# Side-chain replacements in a minibinder against a Streptomyces I36 peptidase inhibitor

The starting design was a helical, 69-residue minibinder set against a mostly loop-built surface of its target, a Streptomyces protein of peptidase inhibitor family I36.

Target sequence: MRFRRTVGAAGAALAVAATTLTLAPSASAAKADCPRGYVCVWDTPSFEGEPTRMSQGDIETNLTSNTGIRIYNNGVHHQNADHIWYRVTKGDGEVVEGCPHYPPDTPNYRTVSGPVTFEWARWGGEC

Starting design: QDYLTAEDLIRFFRRAGFLDLAREMEAAVAADGPTAAQFLAGVKSRMSPEQKRAVKALREQKRREAEQQ

All structures and binding outcomes here were computed, and nothing was measured.

The binder met the target with the end of helix 2, the following loop and the start of helix 3. Its Asp32 formed a salt bridge and a backbone hydrogen bond with target Arg36. In the loop, binder Pro34 lay against target Val76 and His78, and binder Thr35 against target Gly37 and Gln56.

On helix 3, Ala37 touched target Gln56. Binder Gln38 hydrogen-bonded to the backbone of target Val76 and Ala81 while nestling against His78, Ala81 and Trp123. Binder Phe39 rested on target His78 and also hydrogen-bonded to it through its own backbone.

Each step was compared with the parent sequence, meaning the best design up to that point. All replacements were in the binder.

## Step 1: Ala37Phe and Val43Tyr

With Ala37Phe and Val43Tyr, predicted affinity fell. Ala37 had touched target Gln56, while Val43 had no consistent partner. Once both helix 3 positions carried aromatic rings, the binder could not be placed reliably, and neither replacement could be blamed alone.

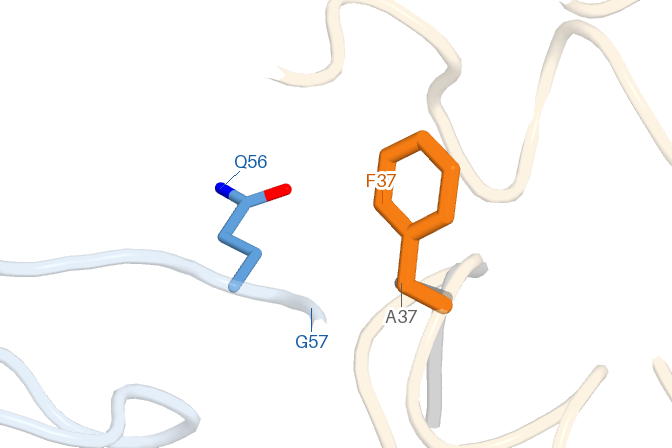
Ala37Phe near target Gln56 and Gly57, with the old side chain gray, the new one orange and target residues blue. In every panel, a dashed line is a polar contact in that particular model; the text follows the consensus of the predictions, so the two can differ.

## Step 2: Gln38Leu

Gln38Leu ranked worse than the parent sequence and gave no dependable binding mode. Glutamine's amide had bonded to the backbone of target Val76 and Ala81. Leucine offers similar bulk but no polar group, which suggested that this site needed hydrogen bonding as well as filling.

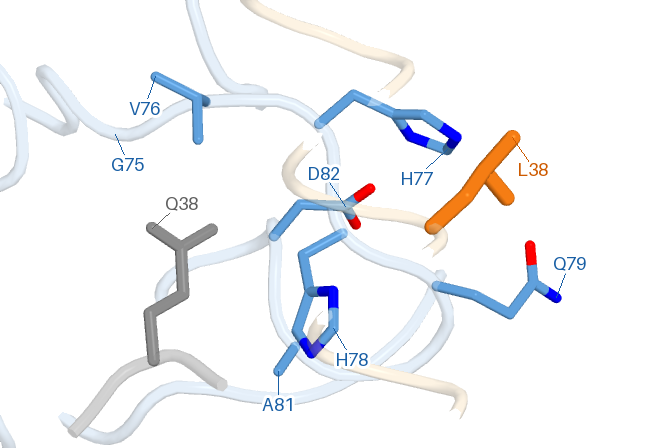
Gln38Leu, overlaid on the parent's pose, among target residues including Val76, His78 and Ala81.

## Step 3: Ala37Asp and Gln38Asp

Computed binding went down with Ala37Asp and Gln38Asp, and the modelled complex was uncertain. Aspartate is shorter than glutamine and, when charged, cannot donate a hydrogen bond, so it may have failed to replace Gln38's links to the target backbone. The added charge near target Gln56 could also have contributed.

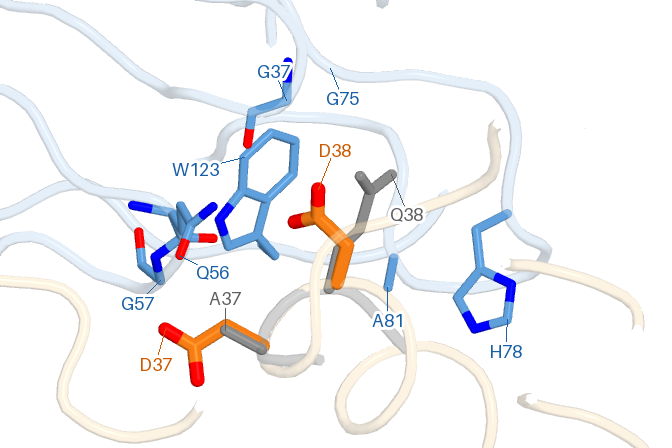
Ala37Asp and Gln38Asp, overlaid on the parent's pose, near target Gln56, His78, Ala81 and Trp123.

## Step 4: Gly42Ser and Val43Asn

The pair Gly42Ser and Val43Asn was inferior by the score, with no trustworthy placement. Gly42, on helix 3, had only grazed the target loop from His78 to Ala81, where there may have been little room for a side chain. Asparagine at 43 might instead have unsettled the helix.

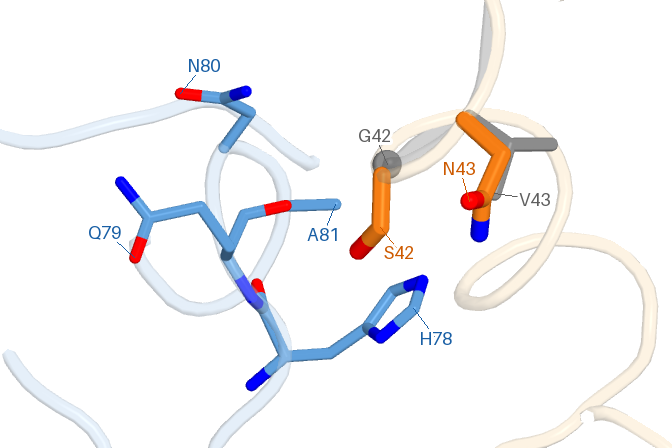
Gly42Ser and Val43Asn, overlaid on the parent's pose, beside target His78, Gln79, Asn80 and Ala81.

## Step 5: Asp32Glu, Gly33Val, Thr35Ile and Phe39Asn

Together, Asp32Glu, Gly33Val, Thr35Ile and Phe39Asn ranked worse, so the starting design remained the parent sequence. They altered the partners of target Arg36, Gly37, Gln56 and His78 and removed a flexible loop glycine. The resulting complex was too uncertain to assign a cause.

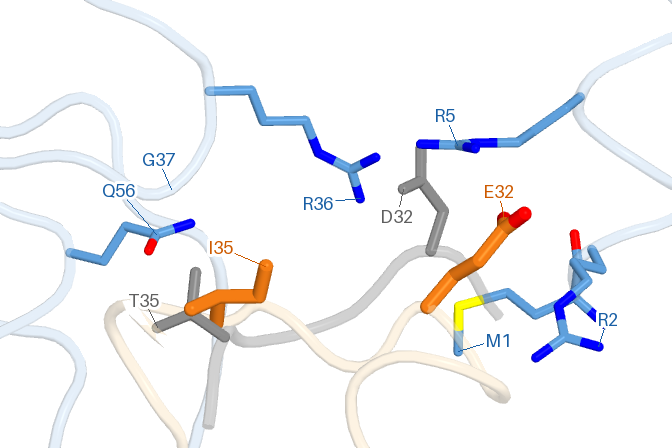
Thr35Ile and Asp32Glu, with target residues including Arg36, Gly37 and Gln56.

## Step 6: Asp2Glu and Ala37Tyr

Predicted affinity rose with Asp2Glu and Ala37Tyr, and both were carried forward. Near the binder's N-terminus, Asp2 had only brushed target Ser55 and Gly57, whereas the longer Glu2 hydrogen-bonded to target Tyr38 and lay against it and Gln56. Binder Tyr37 covered target Gly57 as well as Gln56. Glycine leaves its backbone exposed, a plausible resting place for a flat ring, though this step did not separate the two replacements.

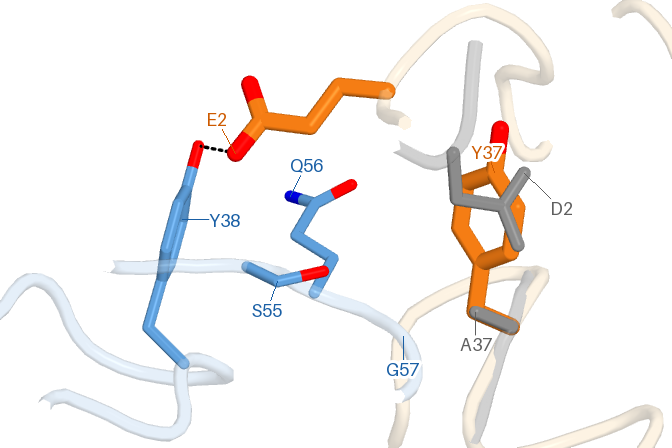
Asp2Glu and Ala37Tyr beside target Tyr38, Ser55, Gln56 and Gly57.

## Step 7: Phe39Tyr

Phe39Tyr sent computed binding down sharply. Phenylalanine had rested on target His78, but with tyrosine no convincing complex emerged. The only difference is a hydroxyl, so the ring's surroundings probably had little tolerance for extra length or polarity.

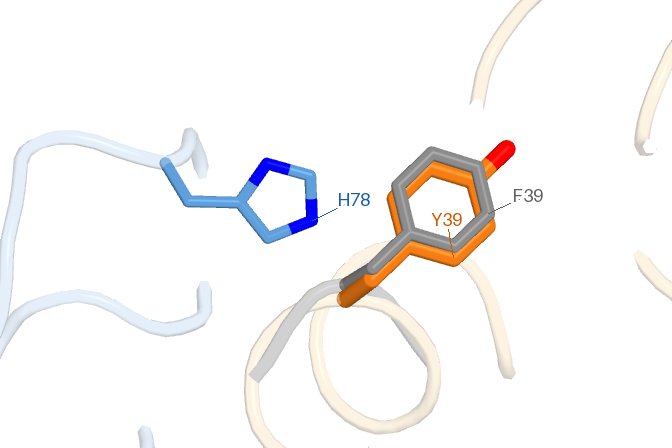
Phe39Tyr next to target His78.

## Step 8: Glu2Asp

The reversion Glu2Asp was superior by the score and entered the parent sequence. Position 2 traded its contacts with target Tyr38 for a hydrogen bond to the backbone of target Gln56, which it still lay against. The binder now differed from the start only by Ala37Tyr, so that replacement was favorable without Glu2.

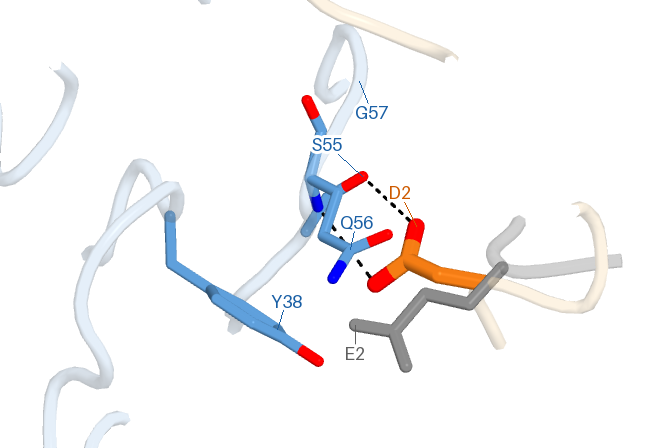
Glu2Asp with target Tyr38, Ser55, Gln56 and Gly57.

## Step 9: Asp32Asn, Pro34Val, Arg59Met and Ala66Arg

The set Asp32Asn, Pro34Val, Arg59Met and Ala66Arg ranked better, and all four were kept. Neutral Asn32 lost the salt bridge to target Arg36 but retained the backbone hydrogen bond, and it gained contact with target Val76 and a hydrogen bond to the backbone of target His77. Val34 touched target Val76 and His78, as proline had. Positions 59 and 66, on helix 4, had no lasting target contact before or after.

Meanwhile, binder Gln38 stopped leaning on target His78 and Ala81, and binder Phe39 lost its backbone bond to that histidine. Asn32's new contacts may have outweighed these losses, but no replacement was tested alone.

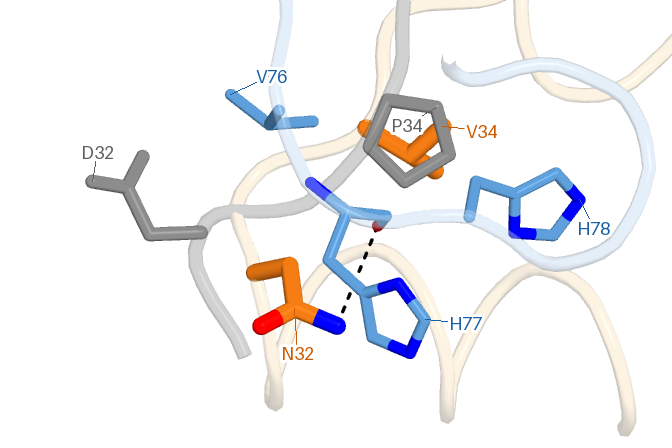
Asp32Asn and Pro34Val near target Val76, His77 and His78, with the old binder overlaid on the new pose.

## Step 10: Phe39Glu

Predicted affinity fell steeply with Phe39Glu. Glutamate still touched target His78 and even hydrogen-bonded to it, but the binder shifted and its Asn32 lost the bond to target His77. A new polar contact was apparently a poor exchange for the nonpolar ring.

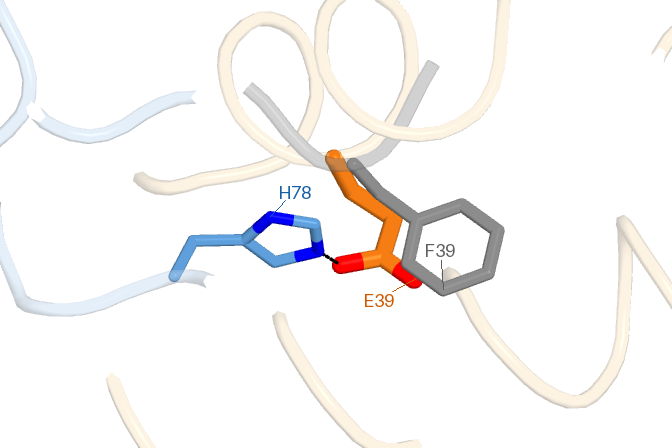
Phe39Glu beside target His78.

## Step 11: Val29Arg

Computed binding went up with Val29Arg, which joined the parent sequence. Neither side chain at this helix 2 position engaged the target consistently, although binder Asn32 now also nestled against target His77. The effect may have been indirect, and the contacts did not clearly explain it.

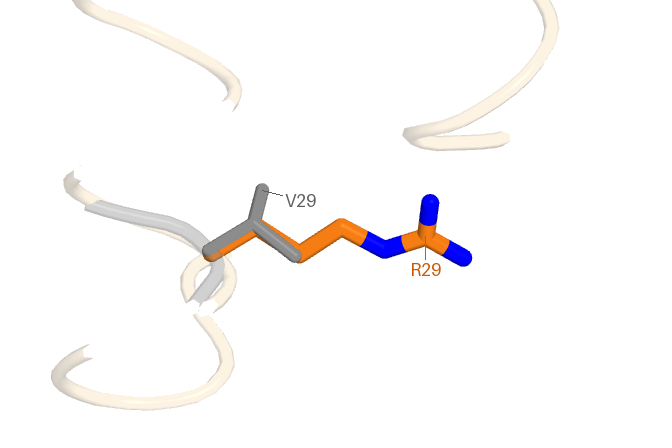
Val29Arg, with no target residue near enough to be drawn.

## Step 12: Tyr37Ala

Tyr37Ala ranked far worse. Alanine still touched target Gln56 but no longer reached target Gly57. This single replacement confirmed the tyrosine's value in the predictions, probably reflecting its broader coverage of that loop.

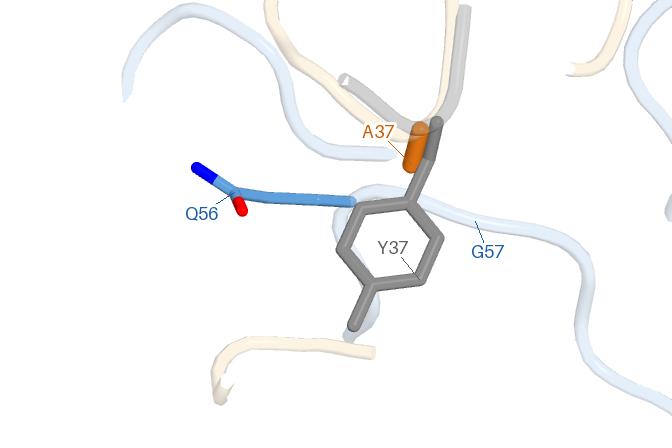
Tyr37Ala against target Gln56 and Gly57.

## Step 13: Gln1Tyr and Thr35Ile

The variant with Gln1Tyr and Thr35Ile was far inferior by the score and lacked a reliable placement. Gln1 had bonded through its backbone to target Ser55 and Gln56, and Thr35 had sat against target Gly37 and Gln56. Thr35Ile also featured in step 5, so the larger, nonpolar isoleucine was a suspect, though never isolated.

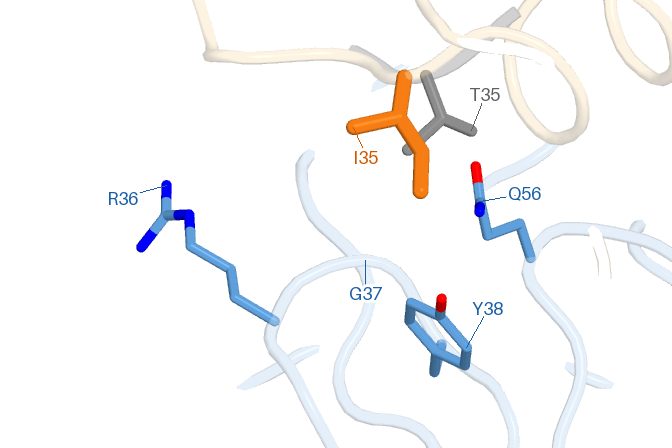
Thr35Ile among target Arg36, Gly37, Tyr38 and Gln56.

## Step 14: Phe39Asn

Phe39Asn alone brought a large fall in predicted affinity. With a small amide replacing the ring on target His78, the binding mode became uncertain. Like tyrosine and glutamate, asparagine added polarity where a plain hydrophobic ring seemed to be preferred.

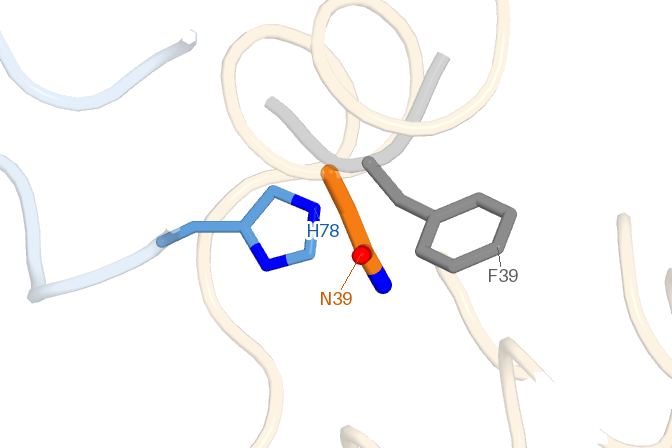
Phe39Asn, overlaid on the parent's pose, next to target His78.

## Step 15: Leu4Arg and Tyr37Ile

Leu4Arg with Tyr37Ile ranked far worse, and the binder's position could not be settled. Branched isoleucine may have been unable to mimic tyrosine's flat contact with target Gln56 and Gly57. Leu4 had only skimmed target Gln56, but a charge there could also have mattered.

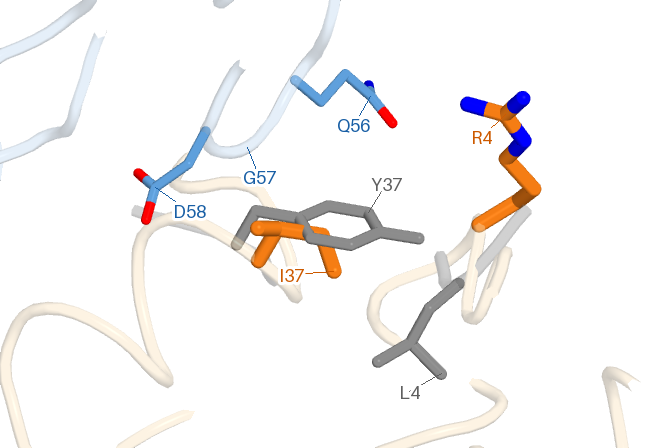
Tyr37Ile and Leu4Arg near target Gln56, Gly57 and Asp58.

## Step 16: Asp2Gly and Val34Thr

With Asp2Gly and Val34Thr, computed binding went down a long way. In this parent sequence, Asp2 hydrogen-bonded to target Tyr38 and lay against target Gln56, whereas glycine kept only a glancing contact with the latter. Threonine, valine's polar look-alike, held on to target His78 but lost Val76. Binder Asn32 also lost target Val76, and binder Thr35 lost target Gln56. Either replacement could have driven this loosening.

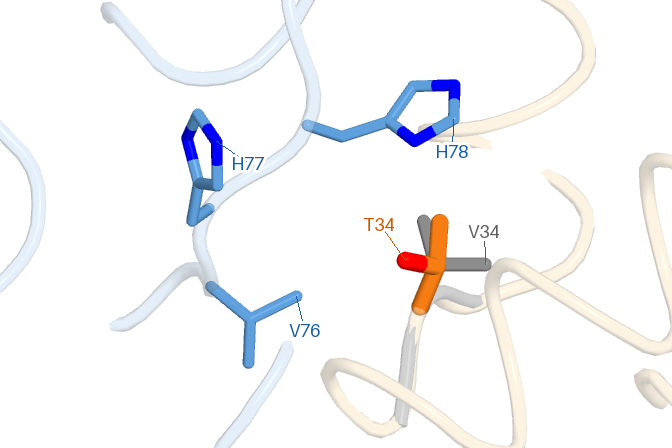
Val34Thr beside target Val76, His77 and His78.

## The final design and what this target wants

The best design came from step 11 and ranked far better than the start, with a confidently predicted interface. It carried Val29Arg, Asp32Asn, Pro34Val, Ala37Tyr, Arg59Met and Ala66Arg.

Final design: QDYLTAEDLIRFFRRAGFLDLAREMEAARAANGVTAYQFLAGVKSRMSPEQKRAVKALMEQKRREREQQ

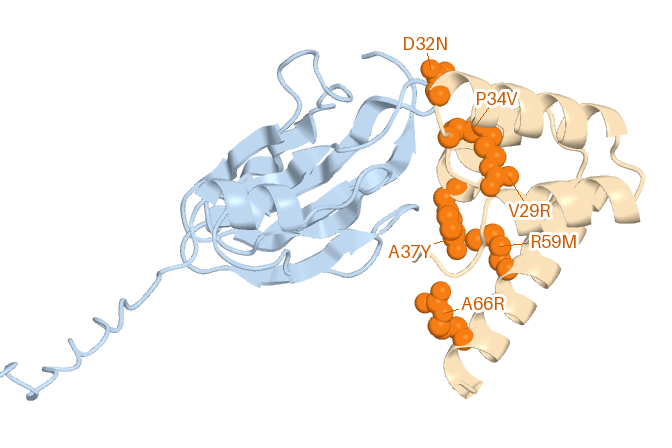
The final complex, with the target pale blue, the binder pale orange and side chains that differ from the start as orange spheres.

The predictions most clearly favored three helix 3 residues: tyrosine at 37 to cover target Gln56 and Gly57, glutamine at 38 to bond to the backbone of target Val76 and Ala81, and phenylalanine at 39 against target His78. Arginine at 29 was also favored, without steady target contact.

With less direct evidence, they favored asparagine at 32 and nonpolar valine at 34 along the target's Val76 to His78 stretch, threonine at 35, and an N-terminus with aspartate at 2 hydrogen-bonding around target Tyr38, Ser55 and Gln56.

They disfavored alanine at 37, leucine at 38 and every more polar replacement tried at 39, even tyrosine. Isoleucine at 35 and changes at 42 and 43 appeared only in lower-ranked combinations, so their individual costs remained uncertain.